Client: A phenylalanine lies under the edge of my minibinder's sheet. It belongs to the target, peptide methionine sulfoxide reductase from Jannaschia.

The target sequence is: MTSARAEAVAAALARLPLGAFRGRSQGRDWLVVRSTFAGGASEKLVARSLDGTGYVSLNLYRLEAGPRLKPCEMPAQRVADFLADLTVPGPPPVTRDGARSPRGRR

The starting binder is: DDNYIIEIKINGGEFVLEGPKEISVNKLVKIIKKNIPDVKIIVEKQPYSDDYSLEIKSKESAKETKKKIKKIVKKLKKELEEKRKKNQ

Co-folded model of the target and the binder:
């Protein structure tokens, strides 16, 4: 694993919610679960596309020498590409008459 | 190529440790039990990876047990490094 790729993954993970959440990546919708151990020294992310066709899994460790990315039986670049394209919906805007943005689908 | 990672929980305290790839996790556990009497250790392989979790119950505090485990692993890594130099 290269240190630049591992650092990009570490930064991307740090911006995600803990626990289970929905996200969008690579043109698909995903259920994503992010968990940590030892105050974040170990992180795990597992994602499954809602259409059943996609699966991403990785561990990331924050060691003295820097982050170490360990993809789970897949290429490290697949994990990095997934996270680079992953977006998480923000909370809906607060309005007096409704919860939805008037723009519709994005 | 890389050392394996072990997530360790001792009496509720959590930390992460690198285990040397030349020593299986089962052999490492045997060495820990030999050097720290009365610990109970449960080994679990992490899903979807080659890494491990250990759950350890120890009569000593988590801090003291962690210190002893780190010392054991440091000694093992030093011995393995000396062996590699002799084989070069």

Consultant: That is target F37, contacted by binder E7, E14 and V16. Binder I5, E18 and D51 cover another patch, formed by target Y61, L63, R68 and K70. All structures and binding effects here are computed, not measured. Each step edits the working design, the best binder so far, and is compared with it. Edits carry forward only where I say so.

Client: The first step pairs E18Q with D51E. E18 touches target L63 and forms a salt bridge with R68, while D51 hydrogen-bonds to target Y61 and pairs with K70.

Consultant: Predicted affinity falls, and no reliable pose emerges. Removing one charge or lengthening the other side chain could disrupt those pairings, but the effects cannot be separated.

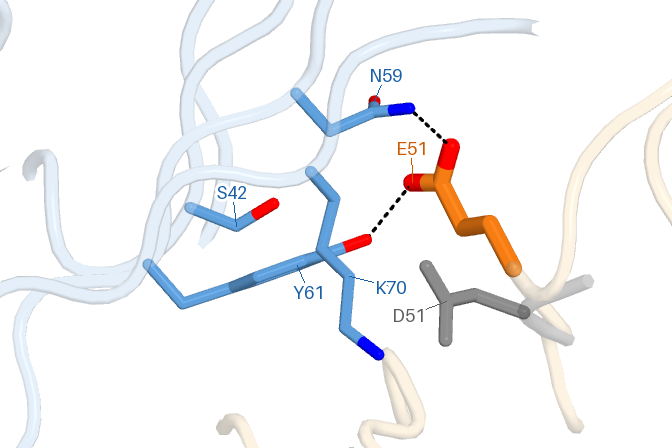
D51E beside target S42, N59, Y61 and K70, with the old side chain gray, the new one orange and target residues blue. Dashes in these pictures mark polar contacts in a single prediction; the description keeps to bonds found in a majority of the models.

Client: What about the loop edits N3D and Q46K? N3 grazes target R68 and K70, and Q46 has no lasting contact.

Consultant: This is expected to be a much stronger binder, and both edits enter the working design. D3 makes a backbone hydrogen bond to target R68, K46 hydrogen-bonds to target N59 and Y61, and binder Y48 now meets target E73. Lysine's reach may help, though either edit could contribute.

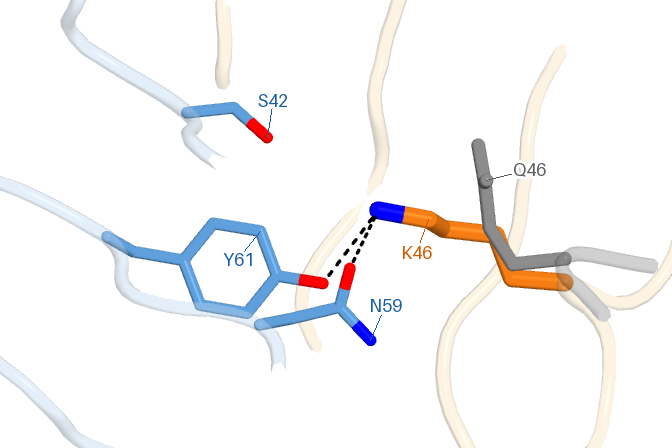
Q46K with target S42, N59 and Y61.

Client: And D2S? This loop aspartate only brushes target R68.

Consultant: Predicted affinity is about the same, so D2 stays. Serine brushes R68 too, suggesting that the charge matters little here.

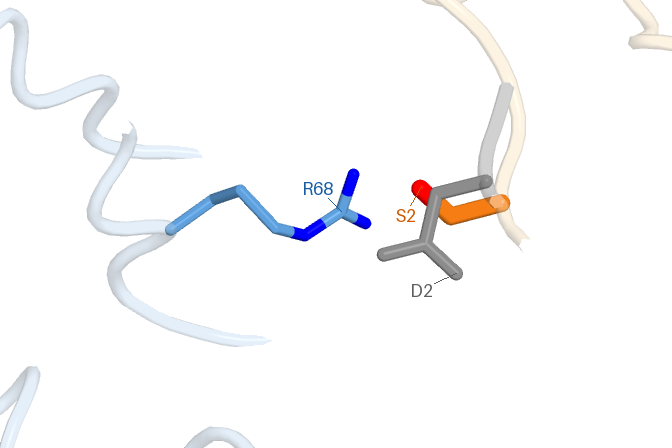
D2S near target R68.

Client: E7, on the first strand, rests against target F37 and S42 and hydrogen-bonds to the serine. How does E7M fare?

Consultant: Predicted affinity falls sharply, and the binder cannot be placed with confidence. Methionine offers length but probably cannot replace the carboxylate's hydrogen bond.

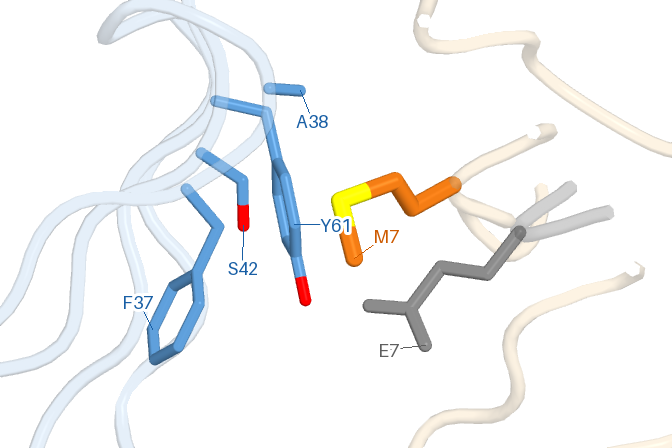
E7M with target F37, A38, S42 and Y61.

Client: Next is E14D, on the second strand. E14 lies against target F37 and A38 and hydrogen-bonds to the A38 backbone.

Consultant: It is expected to be a weaker binder. Aspartate touches both residues but loses the bond, presumably because it is too short. Binder D51 also loses its hydrogen bond to target Y61 and its packing against K70.

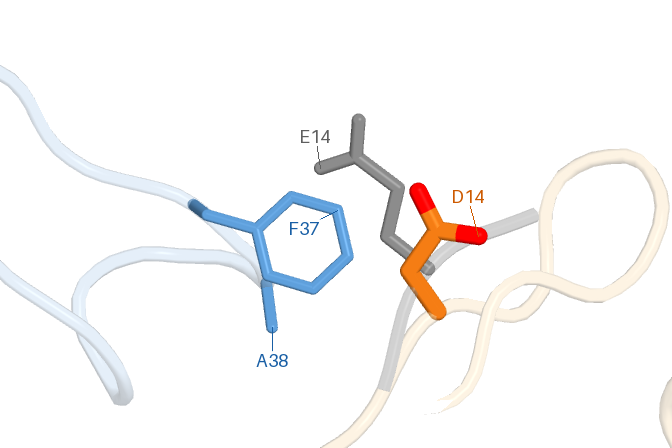
E14D beside target F37 and A38.

Client: What does E18L do, where glutamate meets target L63 and R68?

Consultant: Predicted affinity falls. Leucine keeps the L63 contact but cannot form the salt bridge, and binder K46 and D51 lose their hydrogen bonds to the target. The charge pair may help align this whole patch.

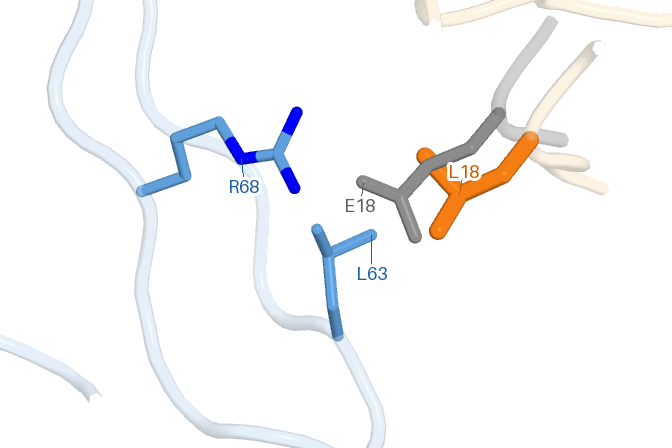
E18L with target L63 and R68.

Client: Suppose E7I and E14M come together, replacing the glutamates that bond to target S42 and A38 around F37.

Consultant: The expected result is a far weaker binder, with no dependable pose. Hydrophobic side chains might seem suited to a phenylalanine, but these cannot supply the same hydrogen bonds. This step does not apportion the loss.

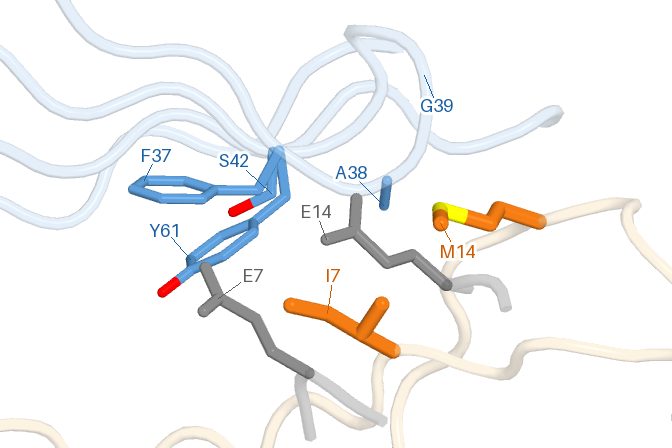
E7I and E14M with target F37, A38, G39, S42 and Y61.

Client: K46 hydrogen-bonds to target N59 and Y61. What happens with K46G?

Consultant: Predicted affinity falls steeply. Glycine makes no stable contact, binder Y48 leaves target E73, and binder D51 stops packing against target K70. Lysine seems to anchor the loop, although glycine's flexibility may add to the cost.

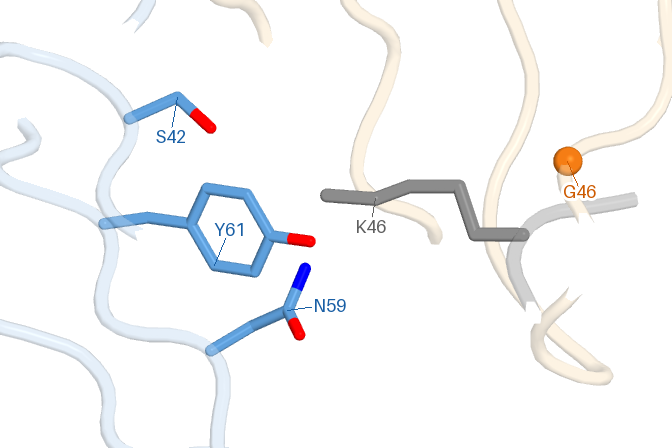
K46G near target S42, N59 and Y61.

Client: And E14W with K46T? The old residues contact target F37 and A38, and target N59 and Y61, respectively.

Consultant: That is expected to be a much weaker binder, and its placement is uncertain. Both edits probably sacrifice hydrogen bonds, but neither can be blamed alone.

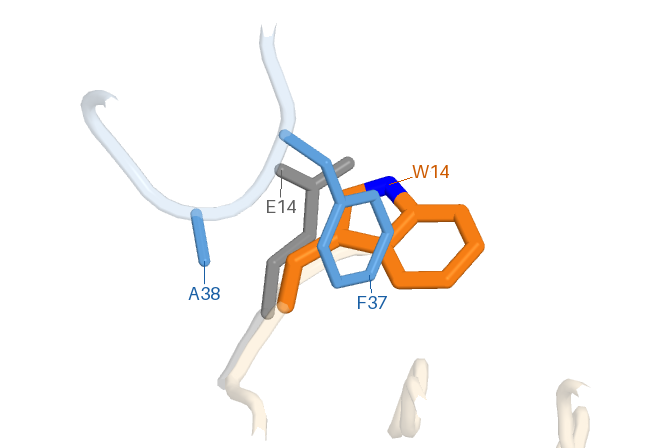
E14W, overlaid on the earlier design's pose, with target F37 and A38.

Client: K9, on the first strand, only skims target F37. How about K9W?

Consultant: Predicted affinity falls a long way, with no trustworthy pose. Such a light contact does not explain the loss, though tryptophan may be too bulky here.

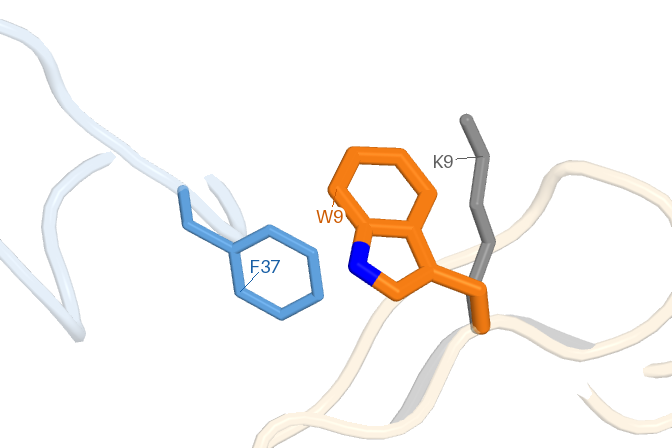
K9W, overlaid on the earlier design's pose, beside target F37.

Client: This step combines Y4A and E18W. Y4 grazes target K70, while E18 contacts target L63 and R68.

Consultant: A far weaker binder is expected. A4 still grazes K70, and W18 touches L63 without the salt bridge. Binder I5 trades target L63 for K70, and binder D3 loses its bond to target R68. The sheet may shift, through either edit or both.

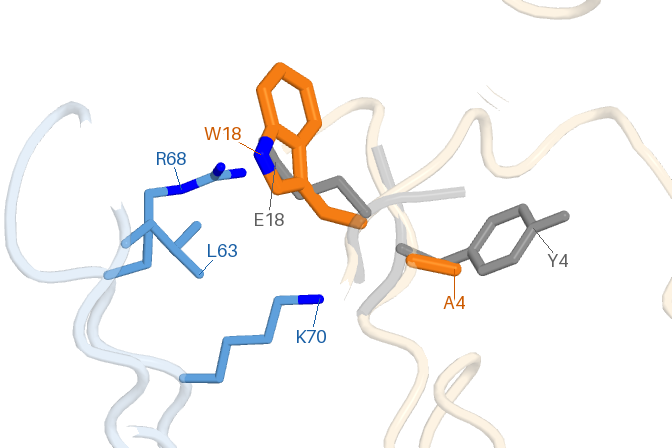
E18W and Y4A with target L63, R68 and K70.

Client: I5, on the first strand, nestles against target Y61 and L63. What follows from I5W?

Consultant: Predicted affinity falls heavily, and the complex has no convincing arrangement. A space that suits isoleucine probably cannot hold an indole ring.

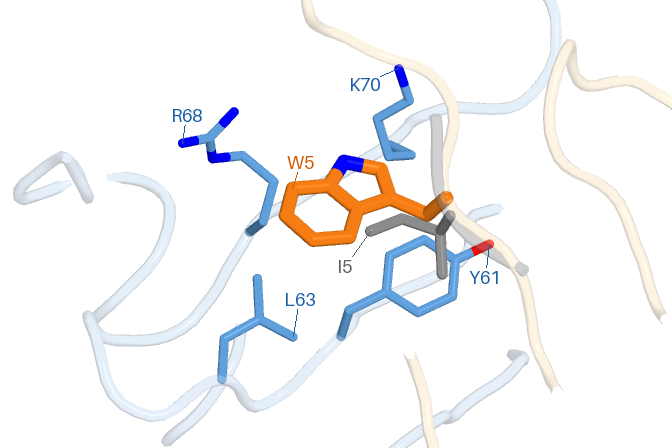
I5W among target Y61, L63, R68 and K70.

Client: What about K46P, at the lysine that bonds to target N59 and Y61?

Consultant: It is expected to be a much weaker binder, without a reliable pose. Proline cannot donate those hydrogen bonds and may also distort the loop.

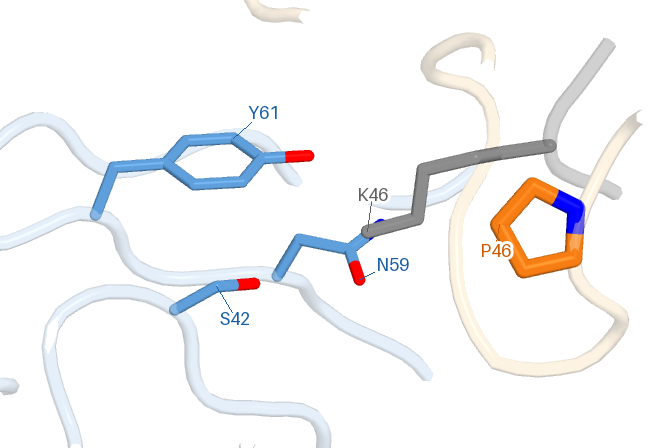
K46P, overlaid on the earlier design's pose, with target S42, N59 and Y61.

Client: And E7I alone, where glutamate meets target F37 and S42?

Consultant: Predicted affinity falls sharply even without E14M, and the pose is again uncertain. Both hydrophobic replacements point to a need for the hydrogen bond to S42.

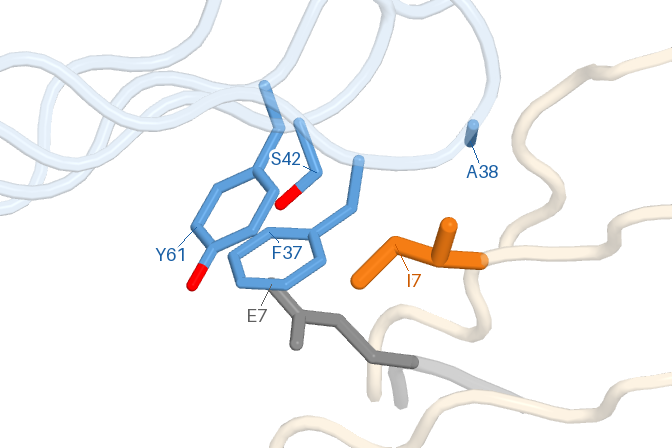
E7I with target F37, A38, S42 and Y61.

Client: Y48, in a loop, leans on target E73. How does Y48R do?

Consultant: Predicted affinity rises, and Y48R joins the working design. Arginine keeps the packing and adds a salt bridge to E73, so complementary charge is the likely reason.

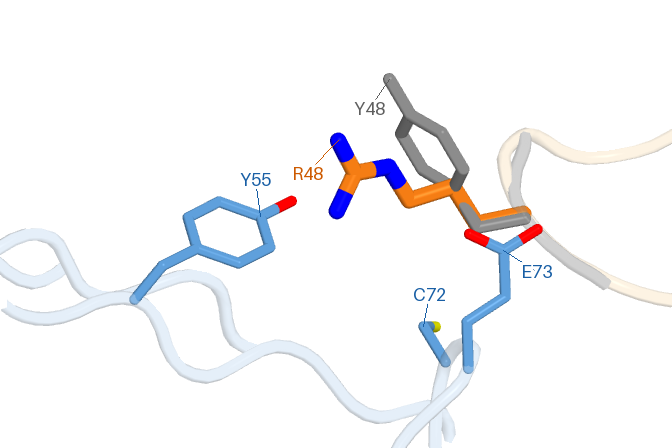
Y48R beside target Y55, C72 and E73.

Client: K66, on the second helix, has no persistent target contact. What does K66Y change?

Consultant: Predicted affinity is essentially unchanged, so K66 stays. Tyrosine finds no partner either. Binder D51 loses its packing against target Y61 and K70, apparently at little cost.

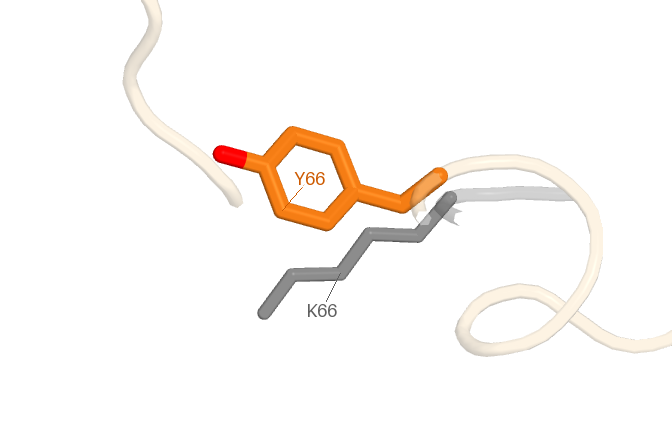
K66Y, with no target residue close enough to draw.

Client: S53, on the fourth strand, also lacks a regular partner. What about S53H?

Consultant: This is expected to be a stronger binder, and the working design takes the edit. Histidine reaches target F37, and binder D3 gains a backbone hydrogen bond to target K70. The ring probably covers surface that serine cannot reach.

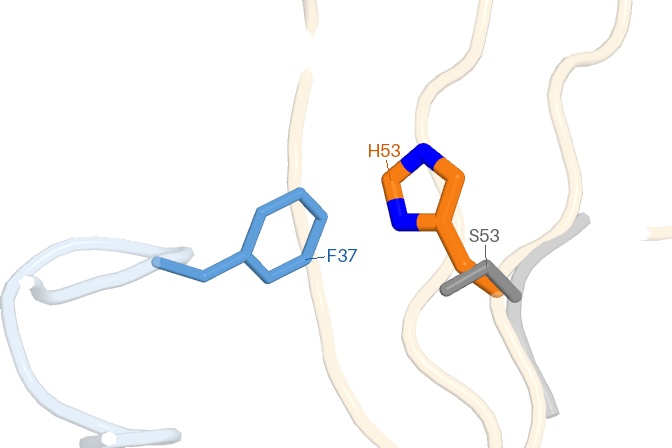
S53H beside target F37.

Client: And D2I, at the aspartate that brushes target R68?

Consultant: Predicted affinity holds about level, and D2 remains. Isoleucine has no consistent contact, so this position seems to contribute little, as with serine.

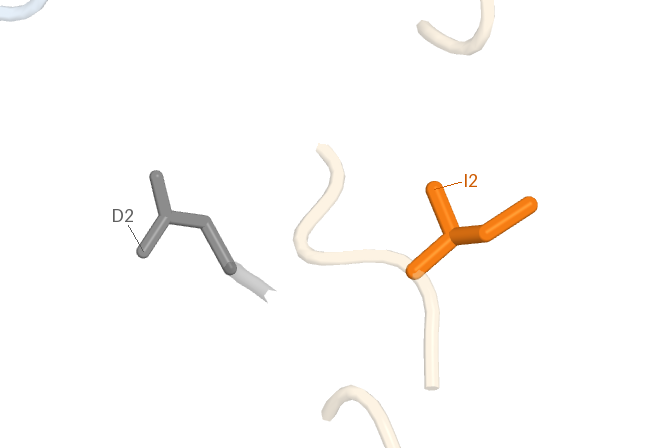
D2I, with the old binder overlaid on the new pose and no target residue near enough to draw.

Client: What happens with E14I, where glutamate touches target F37 and bonds to the A38 backbone?

Consultant: Predicted affinity falls greatly. Isoleucine touches only A38, without the bond. Binder E7 and V16 lose target F37, V16 picks up target Y61, and binder I5 loses target L63. Taken with E14D, this suggests that both reach and a hydrogen-bond acceptor matter.

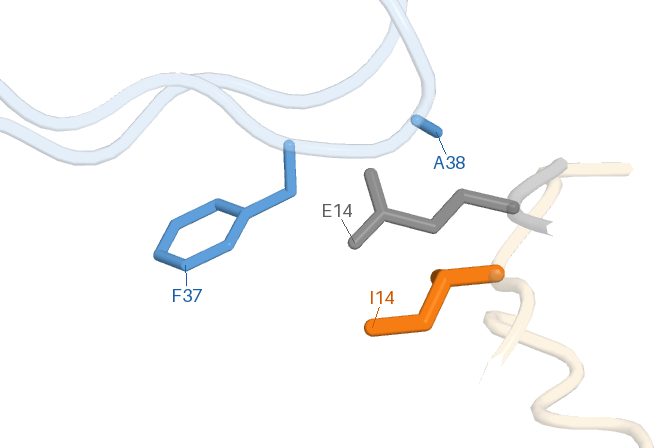
E14I with target F37 and A38.

Client: Which design comes out best overall?

Consultant: The one carrying N3D, Q46K, Y48R and S53H. It is expected to be a much stronger binder than the start, and its interface is confidently predicted.

Its sequence is: DDDYIIEIKINGGEFVLEGPKEISVNKLVKIIKKNIPDVKIIVEKKPRSDDYHLEIKSKESAKETKKKIKKIVKKLKKELEEKRKKNQ

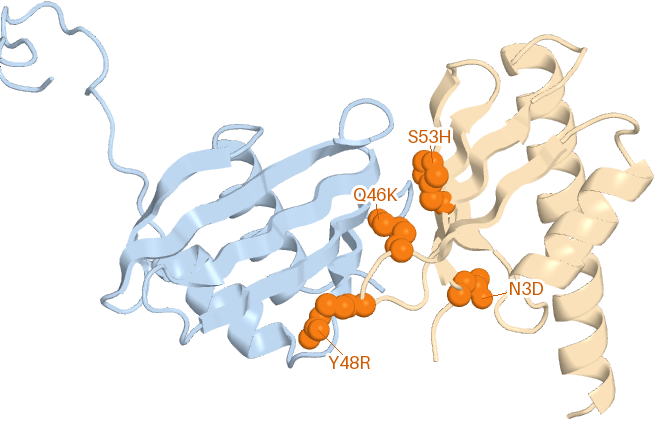
The final complex, with the target pale blue, the binder pale orange and side chains that differ from the start as orange spheres.

Client: So what does this target want from a binder?

Consultant: Around target F37, the predictions favor packing supported by hydrogen bonds. Binder E7 and E14 supply long, acidic side chains that bond to target S42 and the A38 backbone, while binder K9, V16 and H53 also lie against the phenylalanine. At target Y61 and L63, they favor a modest hydrophobic residue, binder I5.

Elsewhere they favor matched polar partners: binder E18 with target R68, binder D51 with target K70 and Y61, and binder R48 with target E73, alongside Y55. Binder K46 provides a long hydrogen-bond donor for target N59 and Y61. Binder D3 adds a backbone bond, though its separate value is unknown, and binder positions 2 and 66 tolerate the replacements tried.

The predictions argue against hydrophobic replacements for binder E7, E14 or E18, against shortening E14 or K46, and against tryptophan at positions 5 or 9. They favor adding contacts while keeping the existing side-chain hydrogen bonds and salt bridges.